Designing a nanobody against a DUF4296 domain-containing protein

The target, a DUF4296 domain-containing protein from unclassified Pelagibacteraceae: MRKIFLLILVFFYNNLFAYNEDEIICVATYELAIDFFIQMKDEKTSQDIFLRKQELLNKYEEGHFPSEDIEFMRTEIHYAWSNNFDFLPPILENCIKNVK

The starting nanobody (VHH): EVQLVESGGGLVEAGGSLRLSCVASGLTFSDYGMAWFRQVPGQEREFVSHIYRAGVLKYYADSVKGRFTISRDNAKNAMYLQMNELKPDDTAVYYCAARKWTRRPSRDPDSYRFWGQGTQVTVSS

Predicted complex (target, then binder):
Amino acid sequence: MRKIFLLILVFFYNNLFAYNEDEIICVATYELAIDFFIQMKDEKTSQDIFLRKQELLNKYEEGHFPSEDIEFMRTEIHYAWSNNFDFLPPILENCIKNVK
Amino acid sequence: EVQLVESGGGLVEAGGSLRLSCVASGLTFSDYGMAWFRQVPGQEREFVSHIYRAGVLKYYADSVKGRFTISRDNAKNAMYLQMNELKPDDTAVYYCAARKWTRRPSRDPDSYRFWGQGTQVTVSS
């Protein structure tokens, strides 16, 4: 009984703090956008995006950030967009509007 | 039970176009990333395209980039593949596949949990 209850609590805890694909995509997108606006010397825009990234990450306890998933997603986005920098604005807009 | 059902395959002359559809049931479609794979008998399944759950981020194999367009309509539980400028090398059985997020490449067929039964596309010269 006690061990089964603890397993149930661990299961619910893990599901409560699980991140989804949209959150991973958006954090990776924000990181790429920050880099872009830093290169364009648009510090105000880069700082706004940084704050949005931090708000999304605040759902996770420090040390449980999905950093490996985010780094992997950055690689996937770079590979997909190697010759098309125009993909960033639509994804960024979707993240800002639809992914808290 | 989860089902993915492809349709829209057929015979078309080189240079022609086809639109494939994949309709899903038994899952919350908007939670899944979706992909198209294709297979020629005697060969391994080849990645064609992936579309992430929001329908904005998309990924294409180099062999189809610029000719194929993947899309999805989450309200209809459907994914599509618009295939333009078809070549005889595009002849294959086309499969739709579904997965939730995983730290594996979208090109890896083993990362997909659910598969359709396939639709034949034949491109004649």

The site is mostly helical. It combines acidic target residues, including E21, D22, E68, D69 and E76, with hydrophobic ones such as I25, F72, M73, I77, Y79, A80 and I91. The starting binder meets it with Y52, R53, V56, L57 and Y59 of CDR2, and with W101, R103 and P105 of CDR3. Numbering runs sequentially along each chain and follows no antibody scheme.

All structures and binding outcomes here are predictions drawn from modelled interfaces, not measurements. Each design is made from the best design so far and compared with it.

1. What does L57W do in CDR2? Predicted binding is reduced. The binder's leucine lies against target I25, I77 and I91, whereas the tryptophan variant cannot be placed reliably. A large, rigid ring may fit poorly among these branched side chains.

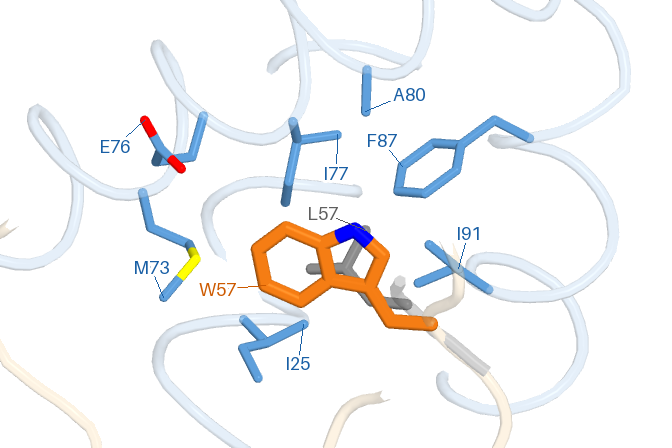
L57W near target I25, I77 and I91, with the old side chain gray, the new one orange and target residues blue. Throughout, dashed lines are the polar contacts of just the one model drawn; the text goes by what most predictions agree on, which may be fewer bonds.

2. How does S106W, in CDR3, fare? It underperforms the starting design in silico. The binder's serine only grazes target E76, and with tryptophan the model finds no dependable arrangement. Light contact need not mean spare room, and an indole may be a poor neighbour for this carboxylate.

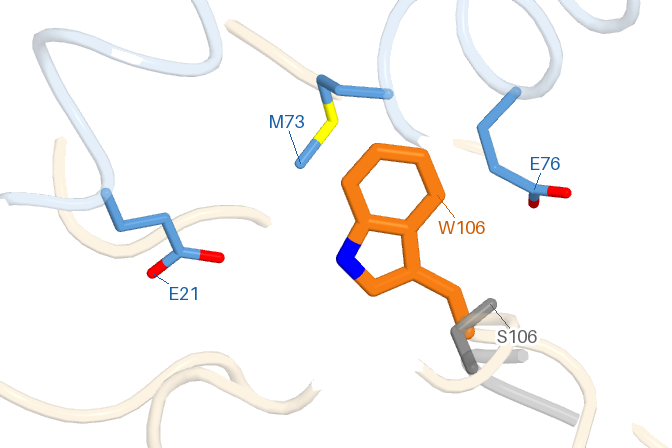
S106W beside target E21, M73 and E76.

3. What follows from Y52W in CDR2? Predicted affinity rises, and W52 is carried forward. Tyrosine touches target E21, I25 and M73, while tryptophan rests mainly on I25. Elsewhere, binder K65 gains a hydrogen bond to target S82, binder R53 loses its backbone hydrogen bond to target E21, and binder W101 leaves target F72. The broader ring may cover I25 better, but this mixed exchange does not clearly explain the gain.

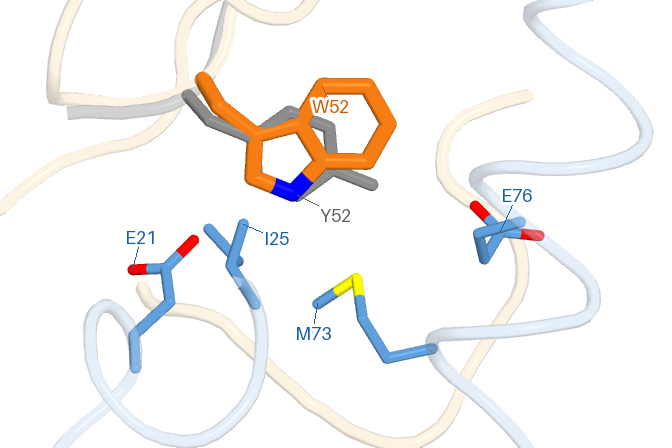
Y52W with target E21, I25, M73 and E76.

4. What is the effect of R103P in CDR3? Predicted affinity falls sharply. The binder's arginine lies along target E68 and F72 and forms salt bridges with E68 and D69. The proline variant has no trustworthy bound structure. Proline both removes the charge and constrains the loop backbone, so either could be responsible.

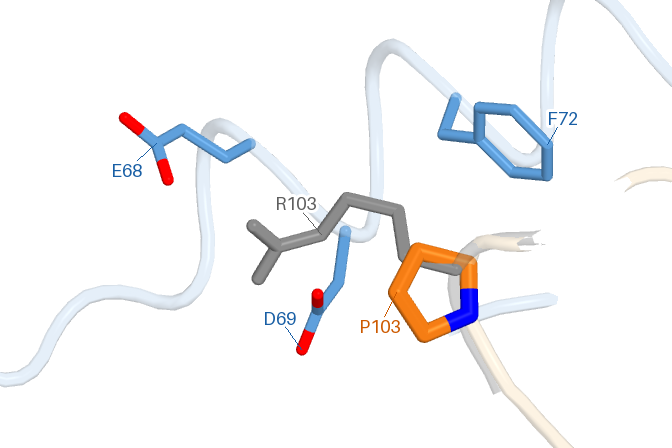
R103P laid onto the earlier design's pose, near target E68, D69 and F72.

5. And what of R103W at the same position? By the model, this design is far less likely to bind. Tryptophan could in principle replace arginine's contact with target F72, but it cannot form the salt bridges to E68 and D69, and its placement is uncertain. Since it lacks proline's backbone constraint, the missing charge becomes the likelier explanation.

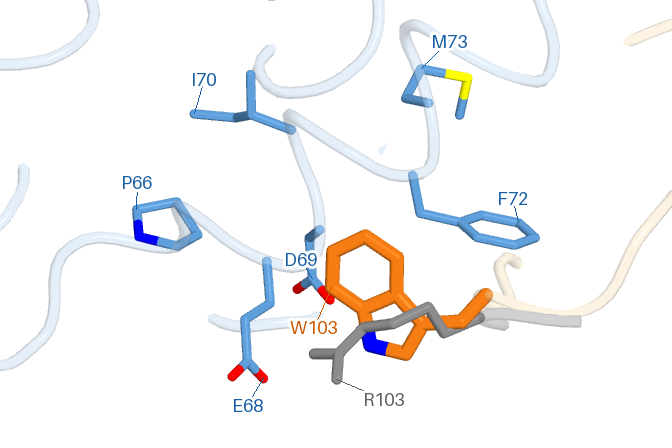
R103W overlaid on the earlier design's pose, with target E68, D69, F72 and M73.

6. How does CDR3 respond to W101G + P105S? Predicted binding is greatly reduced. Beforehand, binder W101 covers target E21, D69 and M73, and binder P105 meets target F72. Afterwards, no convincing complex emerges. Both substitutions remove nonpolar surface and may loosen the loop, but their effects cannot be separated.

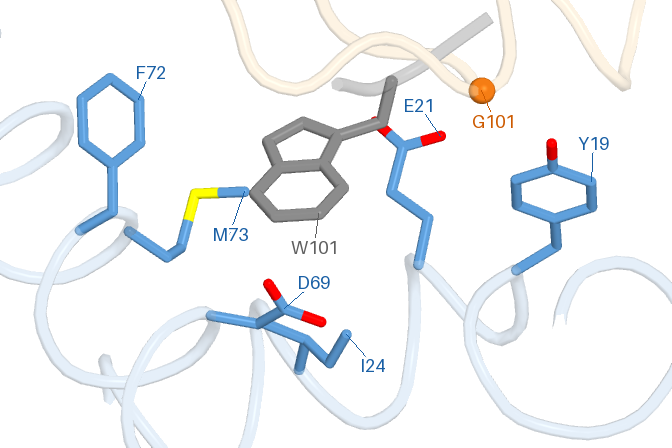
W101G placed on the earlier design's pose, among target E21, I24, D69, F72 and M73.

7. With W52 now in the binder, what does L57W do? Predicted affinity falls again. Here the leucine contacts target I77 and I91, and the tryptophan variant once more lacks a settled position. The same result in two backgrounds suggests a local problem of fit.

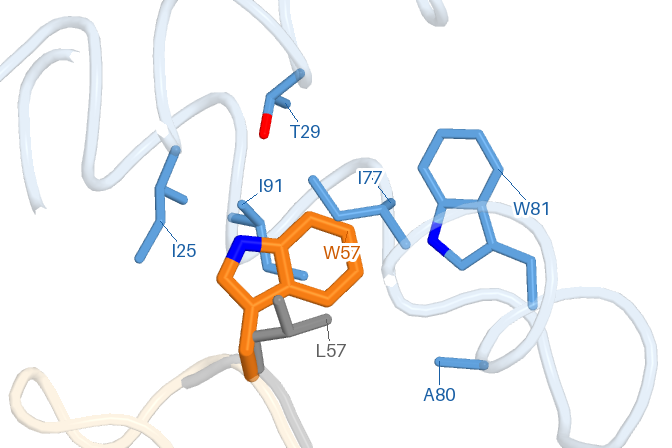
L57W amid target I25, I77, A80, W81 and I91.

8. What comes of T102A in CDR3? Predicted binding is essentially unchanged, and T102 stays. Threonine and alanine each just brush target F72. The threonine's hydroxyl and methyl groups therefore seem to contribute little, even though its neighbours in the loop both reach well into the site.

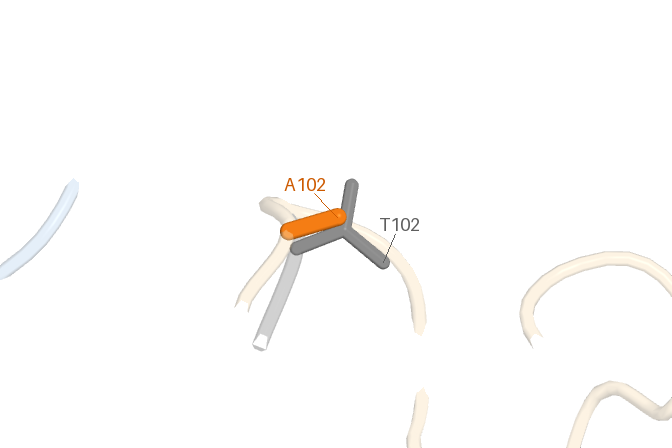
T102A, with no target residue close enough to be drawn.

9. How does L57N + R107F, spanning CDR2 and CDR3, compare? It underperforms by a wide margin in silico. Binder L57 normally rests against target I77 and I91, and binder R107 against target Y79, but the variant's contacts cannot be read with confidence. A polar amide probably suits the isoleucines poorly, although replacing the arginine could matter as much.

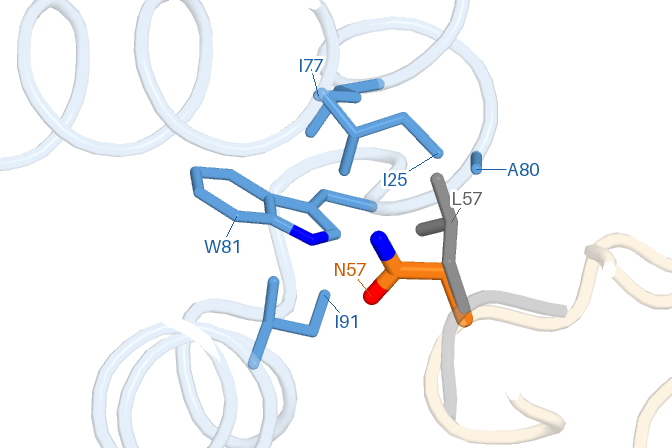
L57N superimposed on the earlier design's pose, near target I25, I77 and I91.

10. What happens with Y59L in CDR2? Predicted binding is improved, making this the best design so far. Leucine keeps tyrosine's contacts with target Y79 and A80. In addition, binder W52 reaches target E76 and binder W101 regains target F72. A smaller side chain at 59 may let the surrounding surfaces settle closer together.

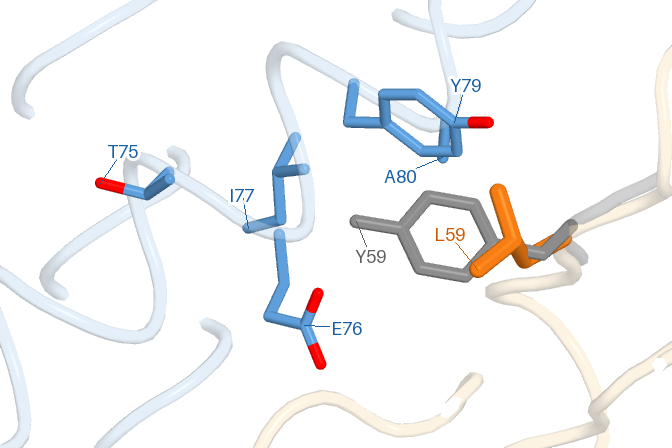
Y59L next to target E76, I77, Y79 and A80.

11. Where does W101F leave the design? Predicted affinity stays about level, so W101 is retained. Phenylalanine preserves the contacts with target E21, D69 and M73 while giving up those with I24 and F72. A single aromatic ring appears to supply most of what this CDR3 position contributes.

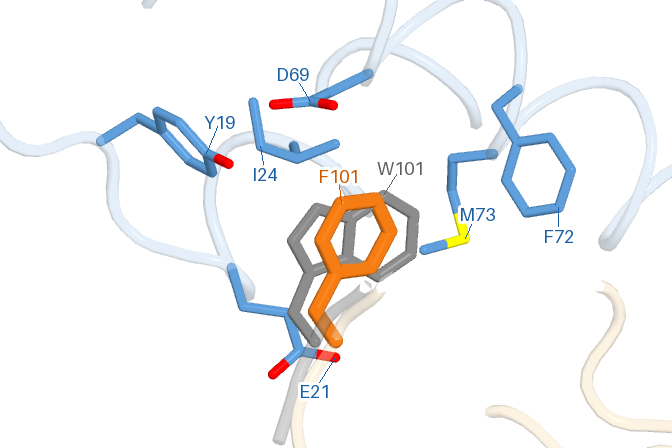
W101F among target E21, I24, D69, F72 and M73.

12. What does the model make of L57F? It rates the design less likely to bind. Phenylalanine keeps leucine's contacts with target I77 and I91 and adds E76, A80 and F87. However, binder W52 loses target M73 and E76, and binder R53 no longer lies against target D22. The ring seems to make its own contacts at its neighbours' expense, which is why a substitution must be judged across the whole interface.

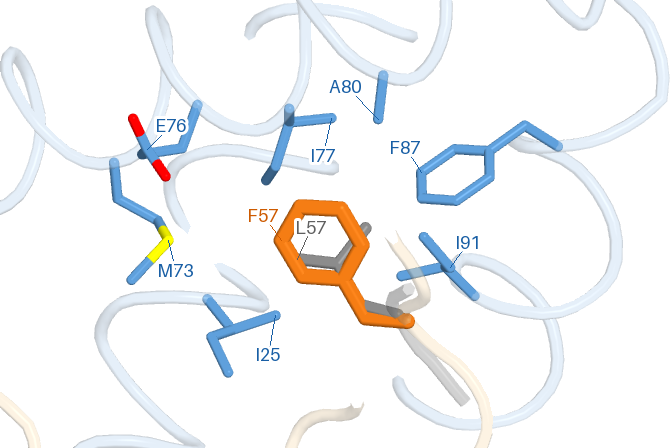
L57F with target E76, I77, A80, F87 and I91.

13. How does R103Y perform? Predicted binding drops steeply. Tyrosine offers a ring for target F72 and a hydroxyl that could hydrogen bond to E68 or D69, yet no well-defined complex results. A neutral donor is apparently no substitute for arginine's salt bridges to that acidic pair.

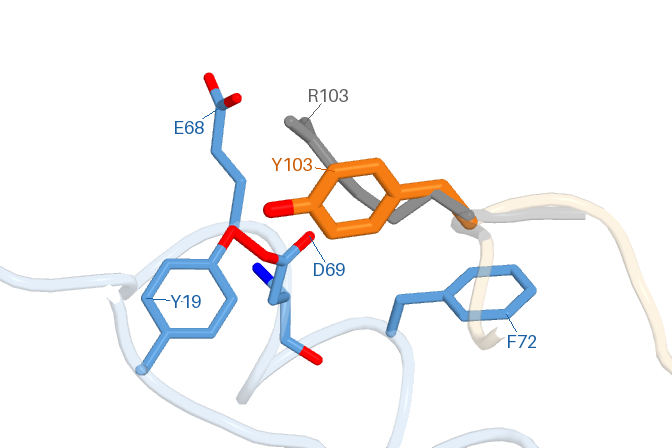
R103Y laid onto the earlier design's pose, beside target Y19, E68, D69 and F72.

14. What about R103M? This design, too, is far less likely to bind, by the model, and its position on the target is unresolved. Methionine is long and flexible like arginine's stem, which runs along target E68 and F72, but it is uncharged. Together with the proline, tryptophan and tyrosine results, this points to the charged tip as the feature that matters.

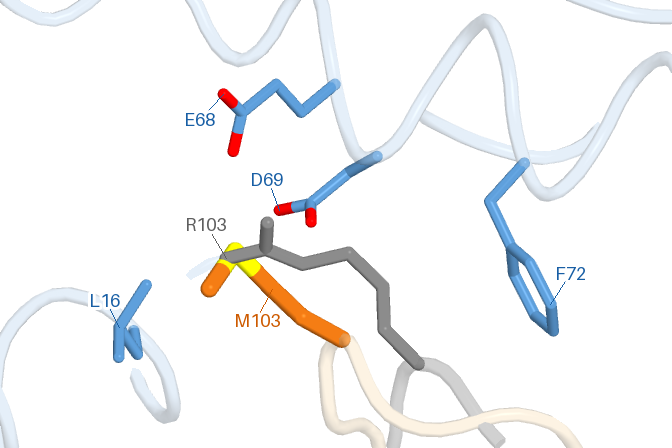
R103M near target L16, E68, D69 and F72.

15. What results from L59A? The design outperforms its parent in silico, and A59 is carried forward. Alanine still reaches target Y79 and A80, and the binder's framework now joins in: F47 leans on target Y79, and binder Y60 makes a backbone hydrogen bond to it. Binder W52 loses target M73. The trend from tyrosine to leucine to alanine suggests that shrinking position 59 clears a path between Y79 and the framework.

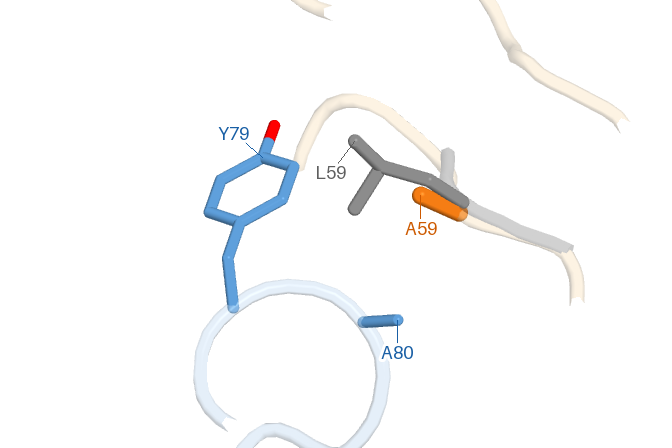
L59A facing target Y79 and A80.

16. With A59 in the binder, how does L57F fare? Predicted binding is reduced. In this background leucine mainly touches target I25, whereas phenylalanine meets I77, A80 and I91. As before, binder W52 loses target E76 and binder R53 loses its close fit against target D22. Trimming position 59 does not seem to make a ring at 57 acceptable.

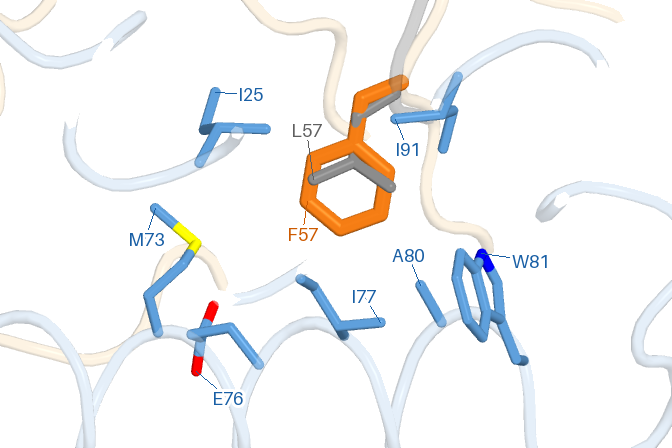
L57F amid target I25, I77, A80 and I91.

17. What does A54N + W101F bring to CDR2 and CDR3? Predicted affinity rises, and both substitutions are kept. Binder position 54 stays at the margin, shifting from faint contact with target D22 and N94 to faint contact with I25 and N94. Binder F101 holds target E21, I24, D69 and M73 but lets go of F72, which binder P105 also leaves. Meanwhile, binder R99 forms a salt bridge with target E76, a plausible source of the gain. W101F alone is neutral in an earlier background and A54N is untested alone, so the credit belongs to the pair.

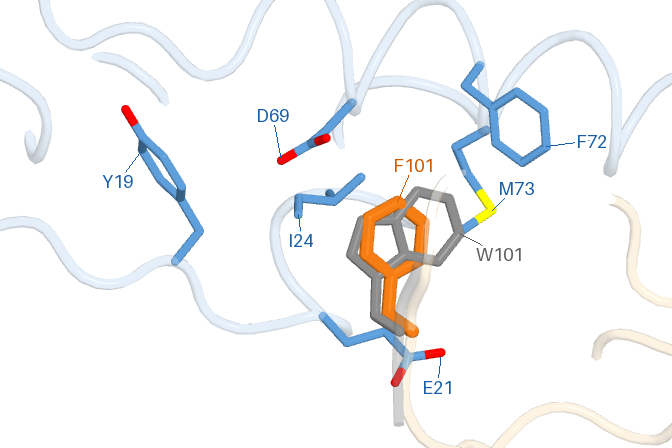
W101F surrounded by target E21, I24, D69, F72 and M73.

18. What is the outcome of D31N + V56G, in CDR1 and CDR2? Predicted binding is much reduced. Binder D31 only skims target E21, while binder V56 nestles against target P90, I91 and N94. The variant yields no reliable structure of the complex. Losing the valine side chain looks the likelier cause, though this design does not isolate it.

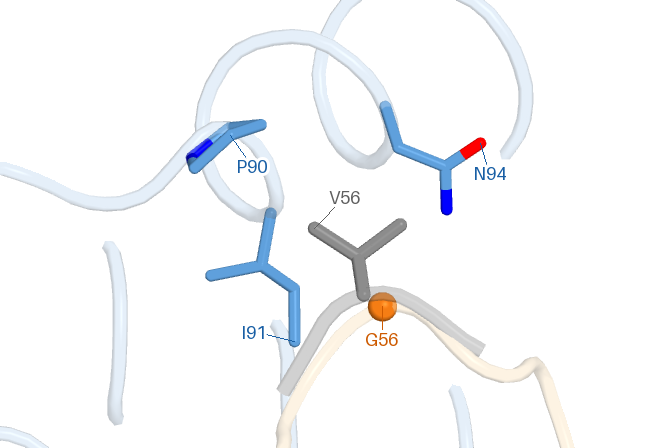
V56G beside target P90, I91 and N94.

19. How does N54L + V56N affect CDR2? Predicted affinity falls a long way. Leucine at 54 makes firmer contact, with target D22, than asparagine does with I25 and N94. Asparagine at 56, however, only grazes target F87, P90, I91 and N94, where valine fits closely. Binder R53 also loses its close contact with target D22, and the salt bridge from binder R99 to target E76 disappears. A need for nonpolar surface at 56 would fit both designs that replace the valine, but each carries a second substitution.

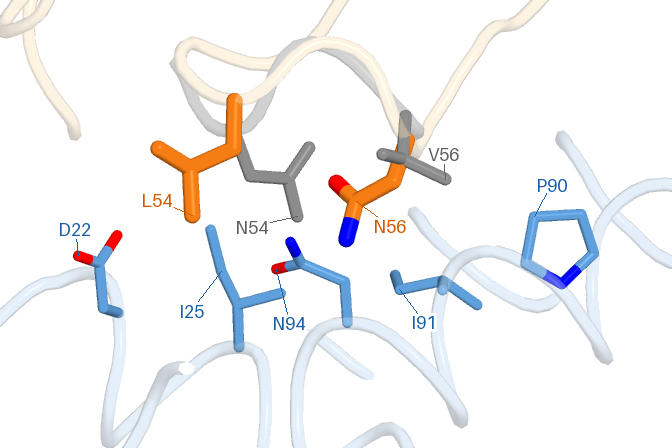
N54L + V56N with target D22, I25, P90, I91 and N94.

The best overall is design 17, which differs from the start by Y52W + A54N + Y59A + W101F. Its predicted binding is far better than the starting design's, and its interface is modelled with confidence.

Its sequence: EVQLVESGGGLVEAGGSLRLSCVASGLTFSDYGMAWFRQVPGQEREFVSHIWRNGVLKAYADSVKGRFTISRDNAKNAMYLQMNELKPDDTAVYYCAARKFTRRPSRDPDSYRFWGQGTQVTVSS

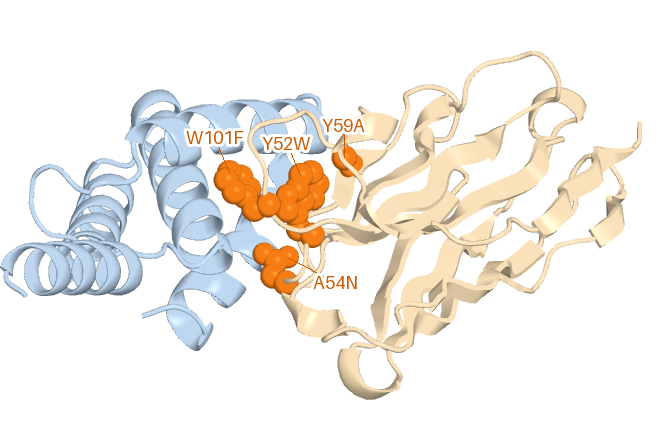
The whole final complex, with the target pale blue, the binder pale orange and the side chains that differ from the start as orange spheres.

Against this target, the predictions favor a binder that meets the acidic residues with arginines and the hydrophobic ones with side chains of carefully matched size. The clearest preference is for binder R103, paired with target E68 and D69, where every neutral replacement tried is heavily penalized. Binder R53 and R99 add salt bridges to target D22 and E76 respectively, and binder S106 hydrogen bonds to E76.

For packing, the model prefers tryptophan at 52 against target I25 and E76, leucine at 57 against I77 and I91, and probably valine at 56 against P90, I91 and N94. Position 101 accepts either phenylalanine or tryptophan over target M73. Position 59 does best with a small alanine, leaving target Y79 in reach of binder F47 and Y60 as well as R107.

The predictions argue against removing the charge at 103, placing an aromatic ring at 57 or putting tryptophan at 106. On the weaker evidence of paired substitutions, they also disfavor glycine at 56 or 101 and asparagine at 56 or 57.